# Minibinder substitutions against a Latimeria chalumnae C-type lectin domain-containing protein

Target sequence: CPTHWLLFNRSCYFFSNNKLSWWYSRVNCTSMGSHLAVITNKEEQESLRNKEKGQYWIGLNDLGSQREWKWIDGTPYNTSAVRLWQEGEPNNHGGEEQCVVVNENNKWNDISCSKTFKRICEKKSLSLI

Starting binder: SNMTLAELAEFLKKYYAELKAKGKLSKEVAIGIKEIVDAAEKNLDEKAVKEAAEQVIKLAKRQ

The predicted pose of the binder on its target:
Amino acid sequence: CPTHWLLFNRSCYFFSNNKLSWWYSRVNCTSMGSHLAVITNKEEQESLRNKEKGQYWIGLNDLGSQREWKWIDGTPYNTSAVRLWQEGEPNNHGGEEQCVVVNENNKWNDISCSKTFKRICEKKSLSLI
Amino acid sequence: SNMTLAELAEFLKKYYAELKAKGKLSKEVAIGIKEIVDAAEKNLDEKAVKEAAEQVIKLAKRQ
Repeated sequence: CPTHWLLFNRSCYFFSNNKLSWWYSRVNCTSMGSHLAVITNKEEQESLRNKEKGQYWIGLNDLGSQREWKWIDGTPYNTSAVRLWQEGEPNNHGGEEQCVVVNENNKWNDISCSKTFKRICEKKSLSLI
Repeated sequence: SNMTLAELAEFLKKYYAELKAKGKLSKEVAIGIKEIVDAAEKNLDEKAVKEAAEQVIKLAKRQ
């Protein structure tokens, strides 16, 4: 992995120090040859837990169709991920919470895409071949 | 499309005005368009800006 990126299970993860909206965060991750983090299992979520304080944007959204969660890279949303949501989430508070953060409890919360948070970018680690 | 980032920024500004005039400009779409226009005007990565623009347009059409 590049300097300051963390390795887990063949992927490199970057935790930003600055805050941006989800839209700008998507642009920023893509500009680094990566994407907003795609978290498909509990082990991956736990590996990311001990990072900086704060809330972090990830690649989960329902922008294409309300309440139809999709990952930014096309990875299928797995209903077994229900344990990764903060209790009582997703609640779509105010009807415009279409983007997802990992909160300080290492759980997912749907929230307005226009709010500003740090972000987790993910890319595949370099191949040994 | 084969738009330059400058052309894309101008397209999105016009689209913003159209949506506003029709009363179809949600808060999320408005902020998304403004931030993508800003990224385009700063000549950020062309692929990244175009991908974000495609997604905000999909959101606007849904509303």

All structures and binding effects here are a prediction model's estimates, presumably reasonable but not measured.

1. For this binder, Glu28Arg+Leu59Thr is predicted to hinder binding. In the starting design, Glu28 hydrogen-bonds to target Ser112 and the Cys113 backbone, while Leu59 rests against target Trp23 and Leu63. The candidate cannot be placed reliably. Arginine might relieve repulsion from target Glu96, but disturbing those contacts may cost more. The starting design remains the incumbent.

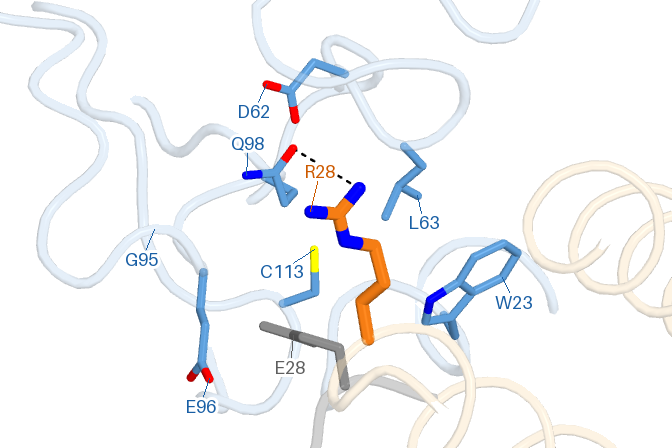
Glu28Arg, with the old side chain gray, the new one orange, and target residues including Glu96 and Cys113 blue. In every panel, a dashed line is a polar contact in that particular model; the description keeps to bonds found in a majority of the models.

2. Once Ile36Met is in the sequence, affinity is expected to be higher. Isoleucine, on binder helix 2, only grazes target Trp23, whereas methionine packs against both Trp23 and Val27. The longer, flexible side chain probably reaches this hydrophobic patch more easily, outweighing the loss of binder Glu28's contacts with target Cys113. This candidate becomes the incumbent.

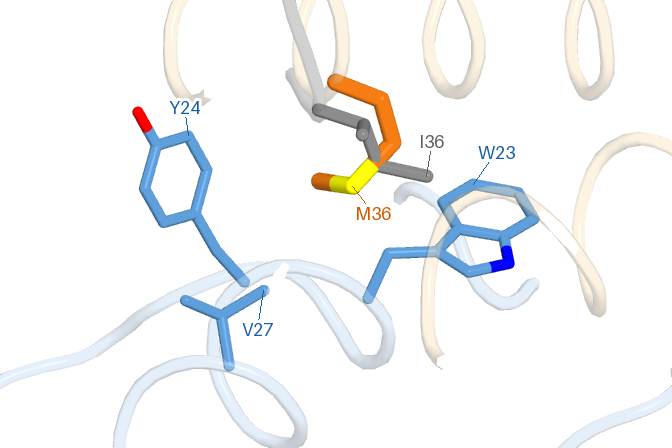
Ile36Met beside target Trp23, Tyr24 and Val27.

3. The binder receives Gly32Ile+Glu35His, and the predicted outcome is a large decline in binding. In the incumbent, Gly32 lies just within reach of target Trp23, and Glu35 hydrogen-bonds to target Ser21 while leaning on Tyr24. No dependable complex emerges. Isoleucine may crowd the tryptophan, or histidine may miss the hydrogen bond. Neither is kept.

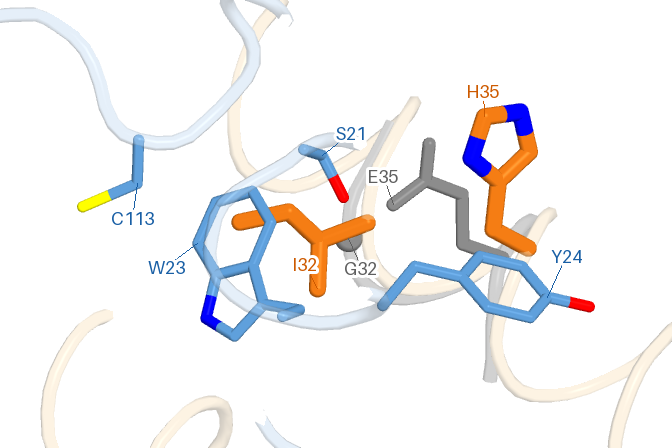
Gly32Ile+Glu35His overlaid on the incumbent's pose, near target Ser21, Trp23 and Tyr24.

4. Asp38Asn+Gln55Ile hinders binding in the model. Binder Asn38 preserves the hydrogen bond to target Tyr24. On helix 3, Ile55 still touches target Arg26 and Leu63 but trades Trp22 for Trp23, and binder Leu44 loses contact with target Tyr24. A branched, nonpolar residue at 55 may shift the fit, though neither substitution is isolated. The incumbent stays.

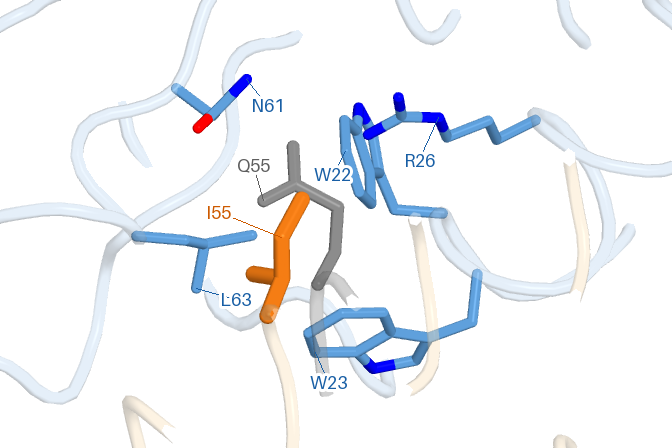
Gln55Ile among target Trp22, Trp23, Arg26 and Leu63.

5. With Ala52Leu in the sequence, predicted affinity is lower. Alanine, on helix 3, only skims the target, while leucine packs against its Trp22, Trp23 and Arg26, and binder Glu28 regains target Cys113. However, binder Met36 and Ala48 both come away from target Val27, suggesting that the added bulk costs neighboring contacts in this sequence. The incumbent is unchanged.

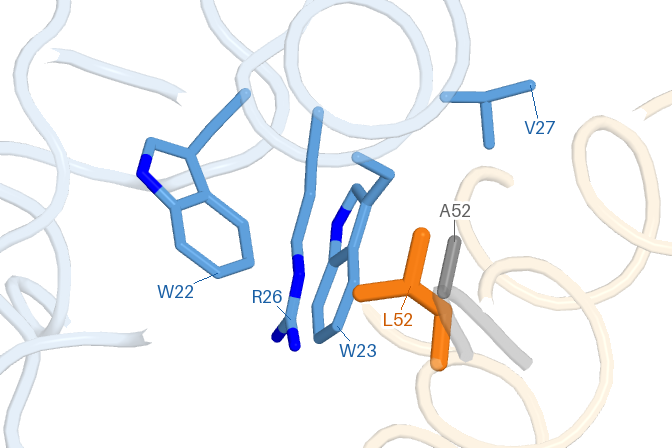
Ala52Leu with target Trp22, Trp23, Arg26 and Val27.

6. The next change is Glu28Tyr+Asp38Tyr, and computed binding declines sharply. The incumbent's Glu28 hydrogen-bonds to target Ser112 and Ser114, and its Asp38 to target Tyr24. Bulky aromatic rings may be unable to reproduce these carboxylate bonds, but the candidate's placement is too uncertain to tell. It is discarded.

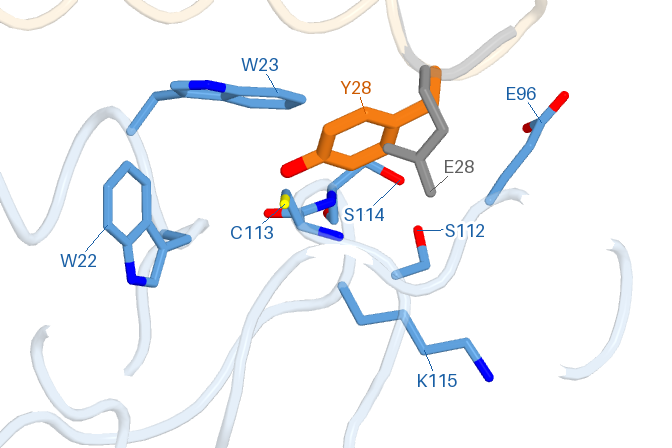
Glu28Tyr overlaid on the incumbent's pose, near target Glu96, Ser112 and Ser114.

7. For this binder, Glu10Lys+Ile31Val+Glu35Asp is predicted to help binding. Position 10, on helix 1, has no lasting target contact before or after. Val31 keeps the packing against target Ser114, and Asp35 keeps both the hydrogen bond to target Ser21 and the contact with Tyr24. These unchanged contacts do not explain the gain. All three substitutions enter the incumbent.

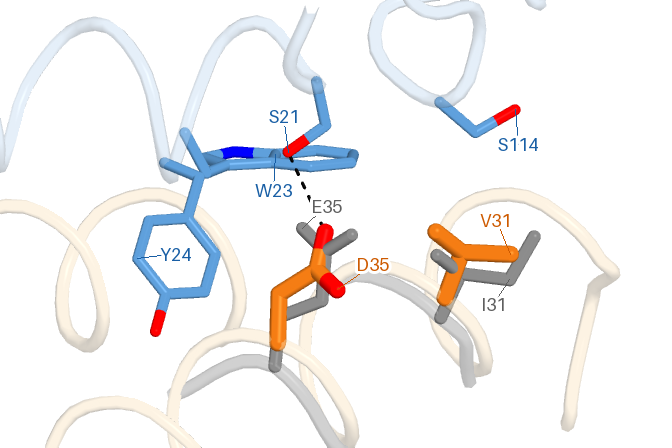
Ile31Val+Glu35Asp with target Ser21, Tyr24 and Ser114.

8. Once Ala48Val+Ala52Leu is in place, modelled affinity is higher. On helix 3, Val48 holds target Val27 and Thr30 and adds Arg26, while Leu52 again meets target Trp22, Trp23 and Arg26. Binder Gln55 and Leu59 give up some contacts with that patch. Valine may preserve the Val27 packing lost in candidate 5, although candidate 7's substitutions are now present too. The pair is carried forward.

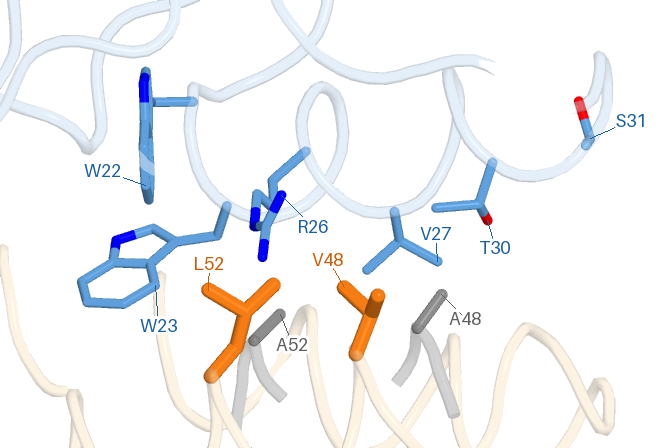
Ala48Val+Ala52Leu against target Trp22, Trp23, Arg26, Val27 and Thr30.

9. Met36Trp is introduced, and the predicted outcome is a steep decline in binding. The incumbent's methionine lies against target Trp23 and Val27, and the model finds no convincing arrangement with tryptophan there. A rigid indole is probably too large for the space. Met36 stays.

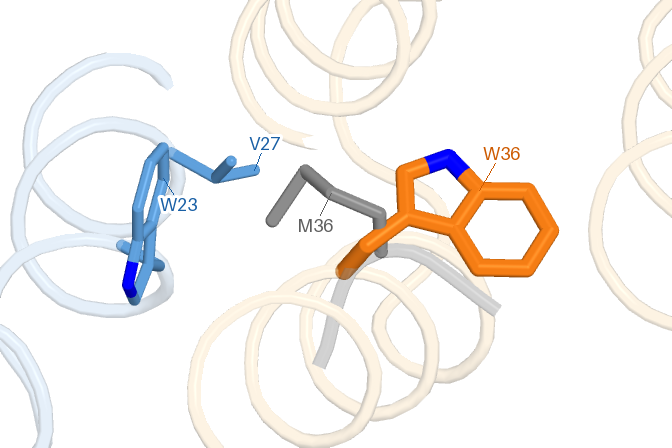
Met36Trp overlaid on the incumbent's pose, beside target Trp23 and Val27.

10. Asp35Glu+Leu44Met is expected to hinder binding. Binder Glu35 retains target Ser21 and Tyr24, and Met44, in the loop between helices 2 and 3, covers target Tyr24 and Val27 as leucine does. Binder Lys42 even gains a hydrogen bond to that tyrosine, so the contacts leave the decline unexplained. The incumbent stands.

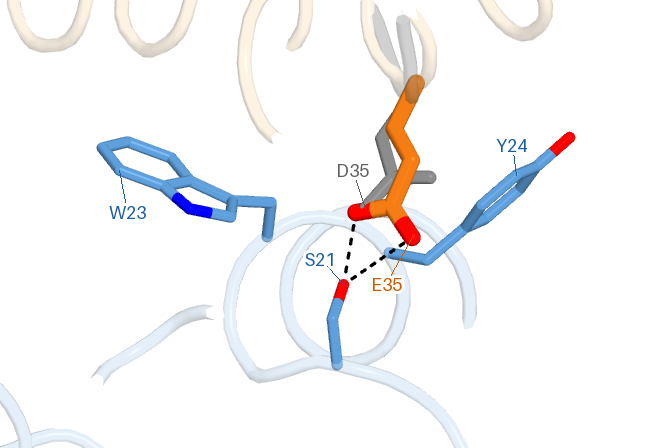
Asp35Glu near target Ser21, Trp23 and Tyr24.

11. With Ala30Arg+Val56Ala in the sequence, computed affinity is higher. Position 30, on helix 2, makes no stable target contact either way, and Ala56, on helix 3, touches target Trp23 as valine does. Target Ser114 gains packing from binder Lys27 and a hydrogen bond from binder Glu28, which suggests an indirect benefit from the helices resettling. Neither substitution can be credited alone, and both join the incumbent.

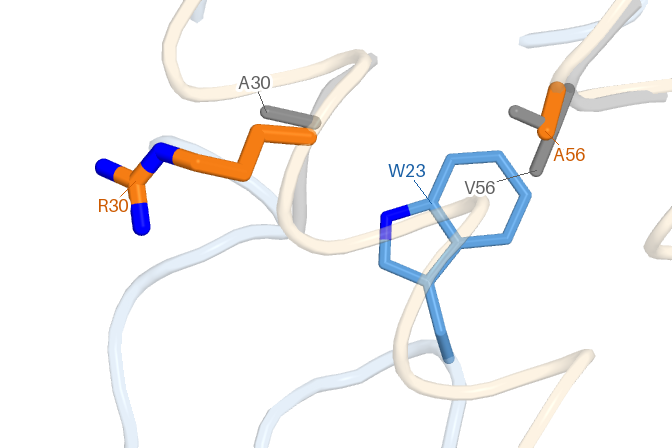
Ala30Arg+Val56Ala with target Trp23.

12. The binder takes Met36Ile+Leu52Met, and the prediction is essentially no change in binding. Ile36 loses target Val27, while Met52 picks it up and releases Trp22. Binder Ala39, Lys42 and Gln55 gain contacts with target Val27, Tyr24 and Trp22 respectively, as binder Lys27 and Val49 lose contacts. These exchanges appear to cancel, and the incumbent is retained.

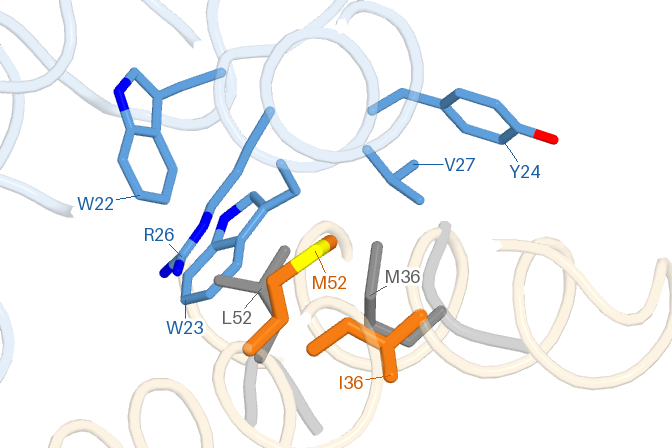
Met36Ile+Leu52Met among target Trp22, Trp23, Arg26 and Val27.

13. For this binder, Gly32Glu+Gln55His+Ile57Val is predicted to hinder binding severely. The incumbent's Gly32 brushes target Trp23 and its Gln55 packs against the same residue, while Ile57 has no steady contact. The candidate yields no trustworthy binding mode. The substitutions beside the tryptophan are the likelier causes, and none of the three is kept.

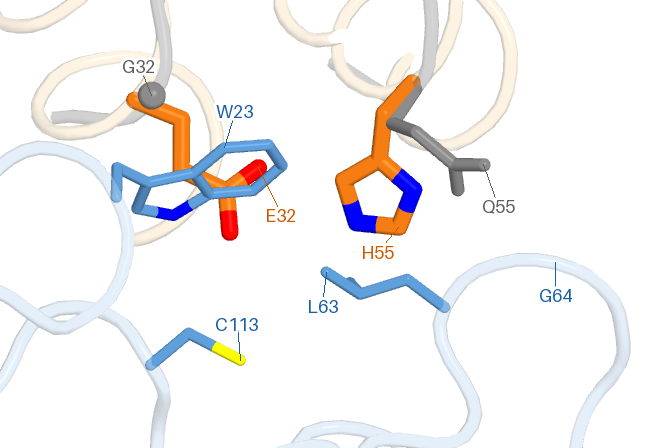
Gly32Glu+Gln55His overlaid on the incumbent's pose, near target Trp23, Leu63 and Cys113.

14. Once Gly32Glu+Ile57Val is in the sequence, affinity is expected to be far lower. The complex is again unresolved although binder Gln55 is intact, so histidine is not needed for such a loss. Suspicion falls on position 32, next to target Trp23, though Val57 could affect the binder's own packing. The incumbent stays.

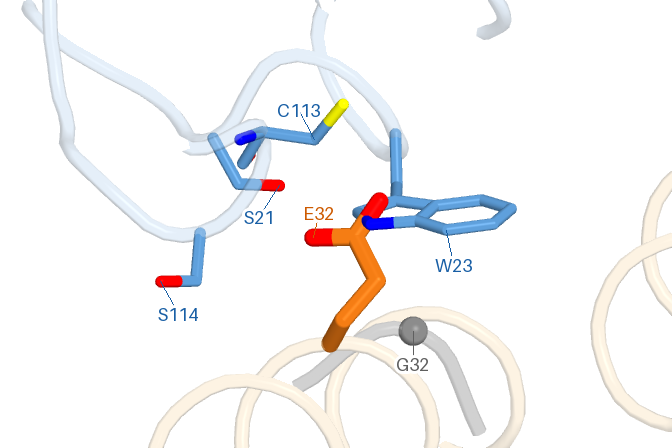
Gly32Glu overlaid on the incumbent's pose, with target Ser21, Trp23, Cys113 and Ser114.

15. The change is Lys42Met+Leu59Phe, and modelled binding falls heavily. In the incumbent, Lys42 on helix 2 makes only glancing contact with target Tyr24, as Leu59 on helix 3 does with target Trp23 and Gln98. The candidate has no reliable placement, and such light contacts do not account for the size of the loss. Both substitutions are dropped.

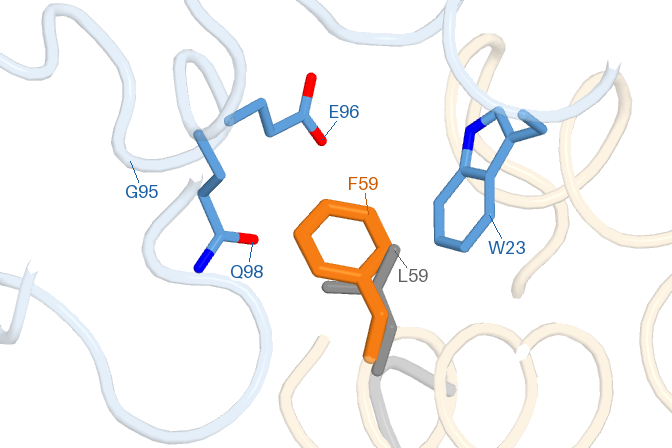
Leu59Phe near target Trp23, Glu96 and Gln98.

16. Glu51Asp+Leu52Phe+Gln55Leu greatly hinders predicted binding. Binder Glu51 forms a salt bridge with target Arg26 that the shorter aspartate does not make. Phe52 keeps leucine's partners and Leu55 adds target Leu63, but binder Lys27 and Glu28 lose contacts with target Ser114, and binder Val49 leaves target Val27. The broken salt bridge and extra bulk on helix 3 may both contribute. The incumbent is kept.

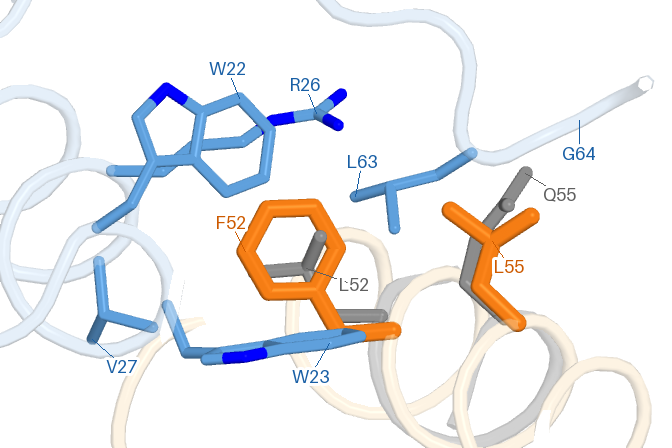
Leu52Phe+Gln55Leu with target Trp22, Trp23, Arg26 and Leu63.

17. With Gly32Glu alone in the sequence, predicted affinity is far lower. The model again cannot settle on a complex, so this substitution is enough to produce a loss like those of candidates 13 and 14. Glycine probably leaves room for target Trp23 that a larger residue would take up, which also fits the isoleucine in candidate 3. Gly32 stays.

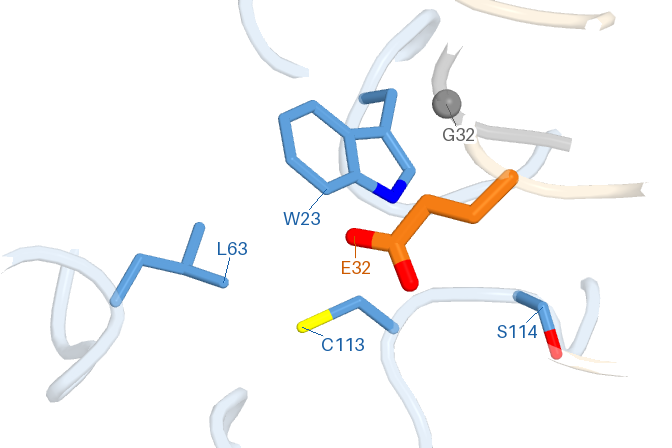
Gly32Glu overlaid on the incumbent's pose, with target Trp23, Leu63, Cys113 and Ser114.

The best design is candidate 11, which is predicted to bind far better than the starting binder. It carries Glu10Lys+Ala30Arg+Ile31Val+Glu35Asp+Ile36Met+Ala48Val+Ala52Leu+Val56Ala.

Final binder: SNMTLAELAKFLKKYYAELKAKGKLSKEVRVGIKDMVDAAEKNLDEKVVKELAEQAIKLAKRQ

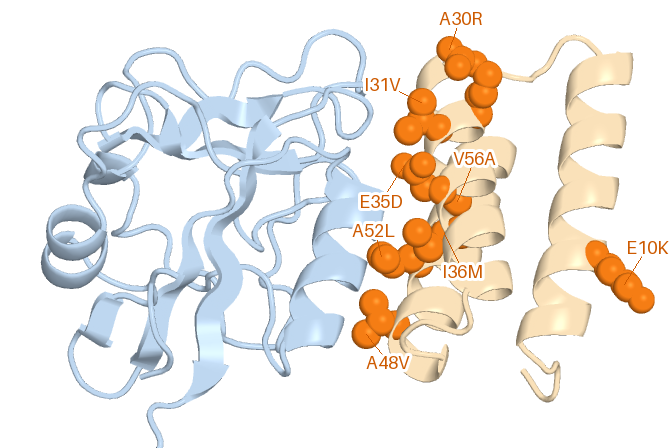
The final complex, with the target pale blue, the binder pale orange, and side chains that differ from the start as orange spheres.

The predictions favor a binder that covers target Trp22, Trp23, Arg26 and Val27 with medium-sized hydrophobic side chains: Met36, and Leu52 together with Val48. Ile36 paired with Met52 does about as well. Close to target Trp23, they favor glycine at binder position 32 and accommodate alanine at 56.

Around this patch, the favored binder uses carboxylates: Glu28 for target Ser112 and Ser114, Asp35 for target Ser21, Asp38 for target Tyr24, and Glu51 for target Arg26. The clearest things to avoid in the binder are glutamate at 32, tryptophan at 36 and, less severely, leucine at 52 without the accompanying changes. Replacing Glu28, Asp38, Glu51, Gln55 or Leu59 also goes with weaker predicted binding, but that evidence comes only from combined substitutions.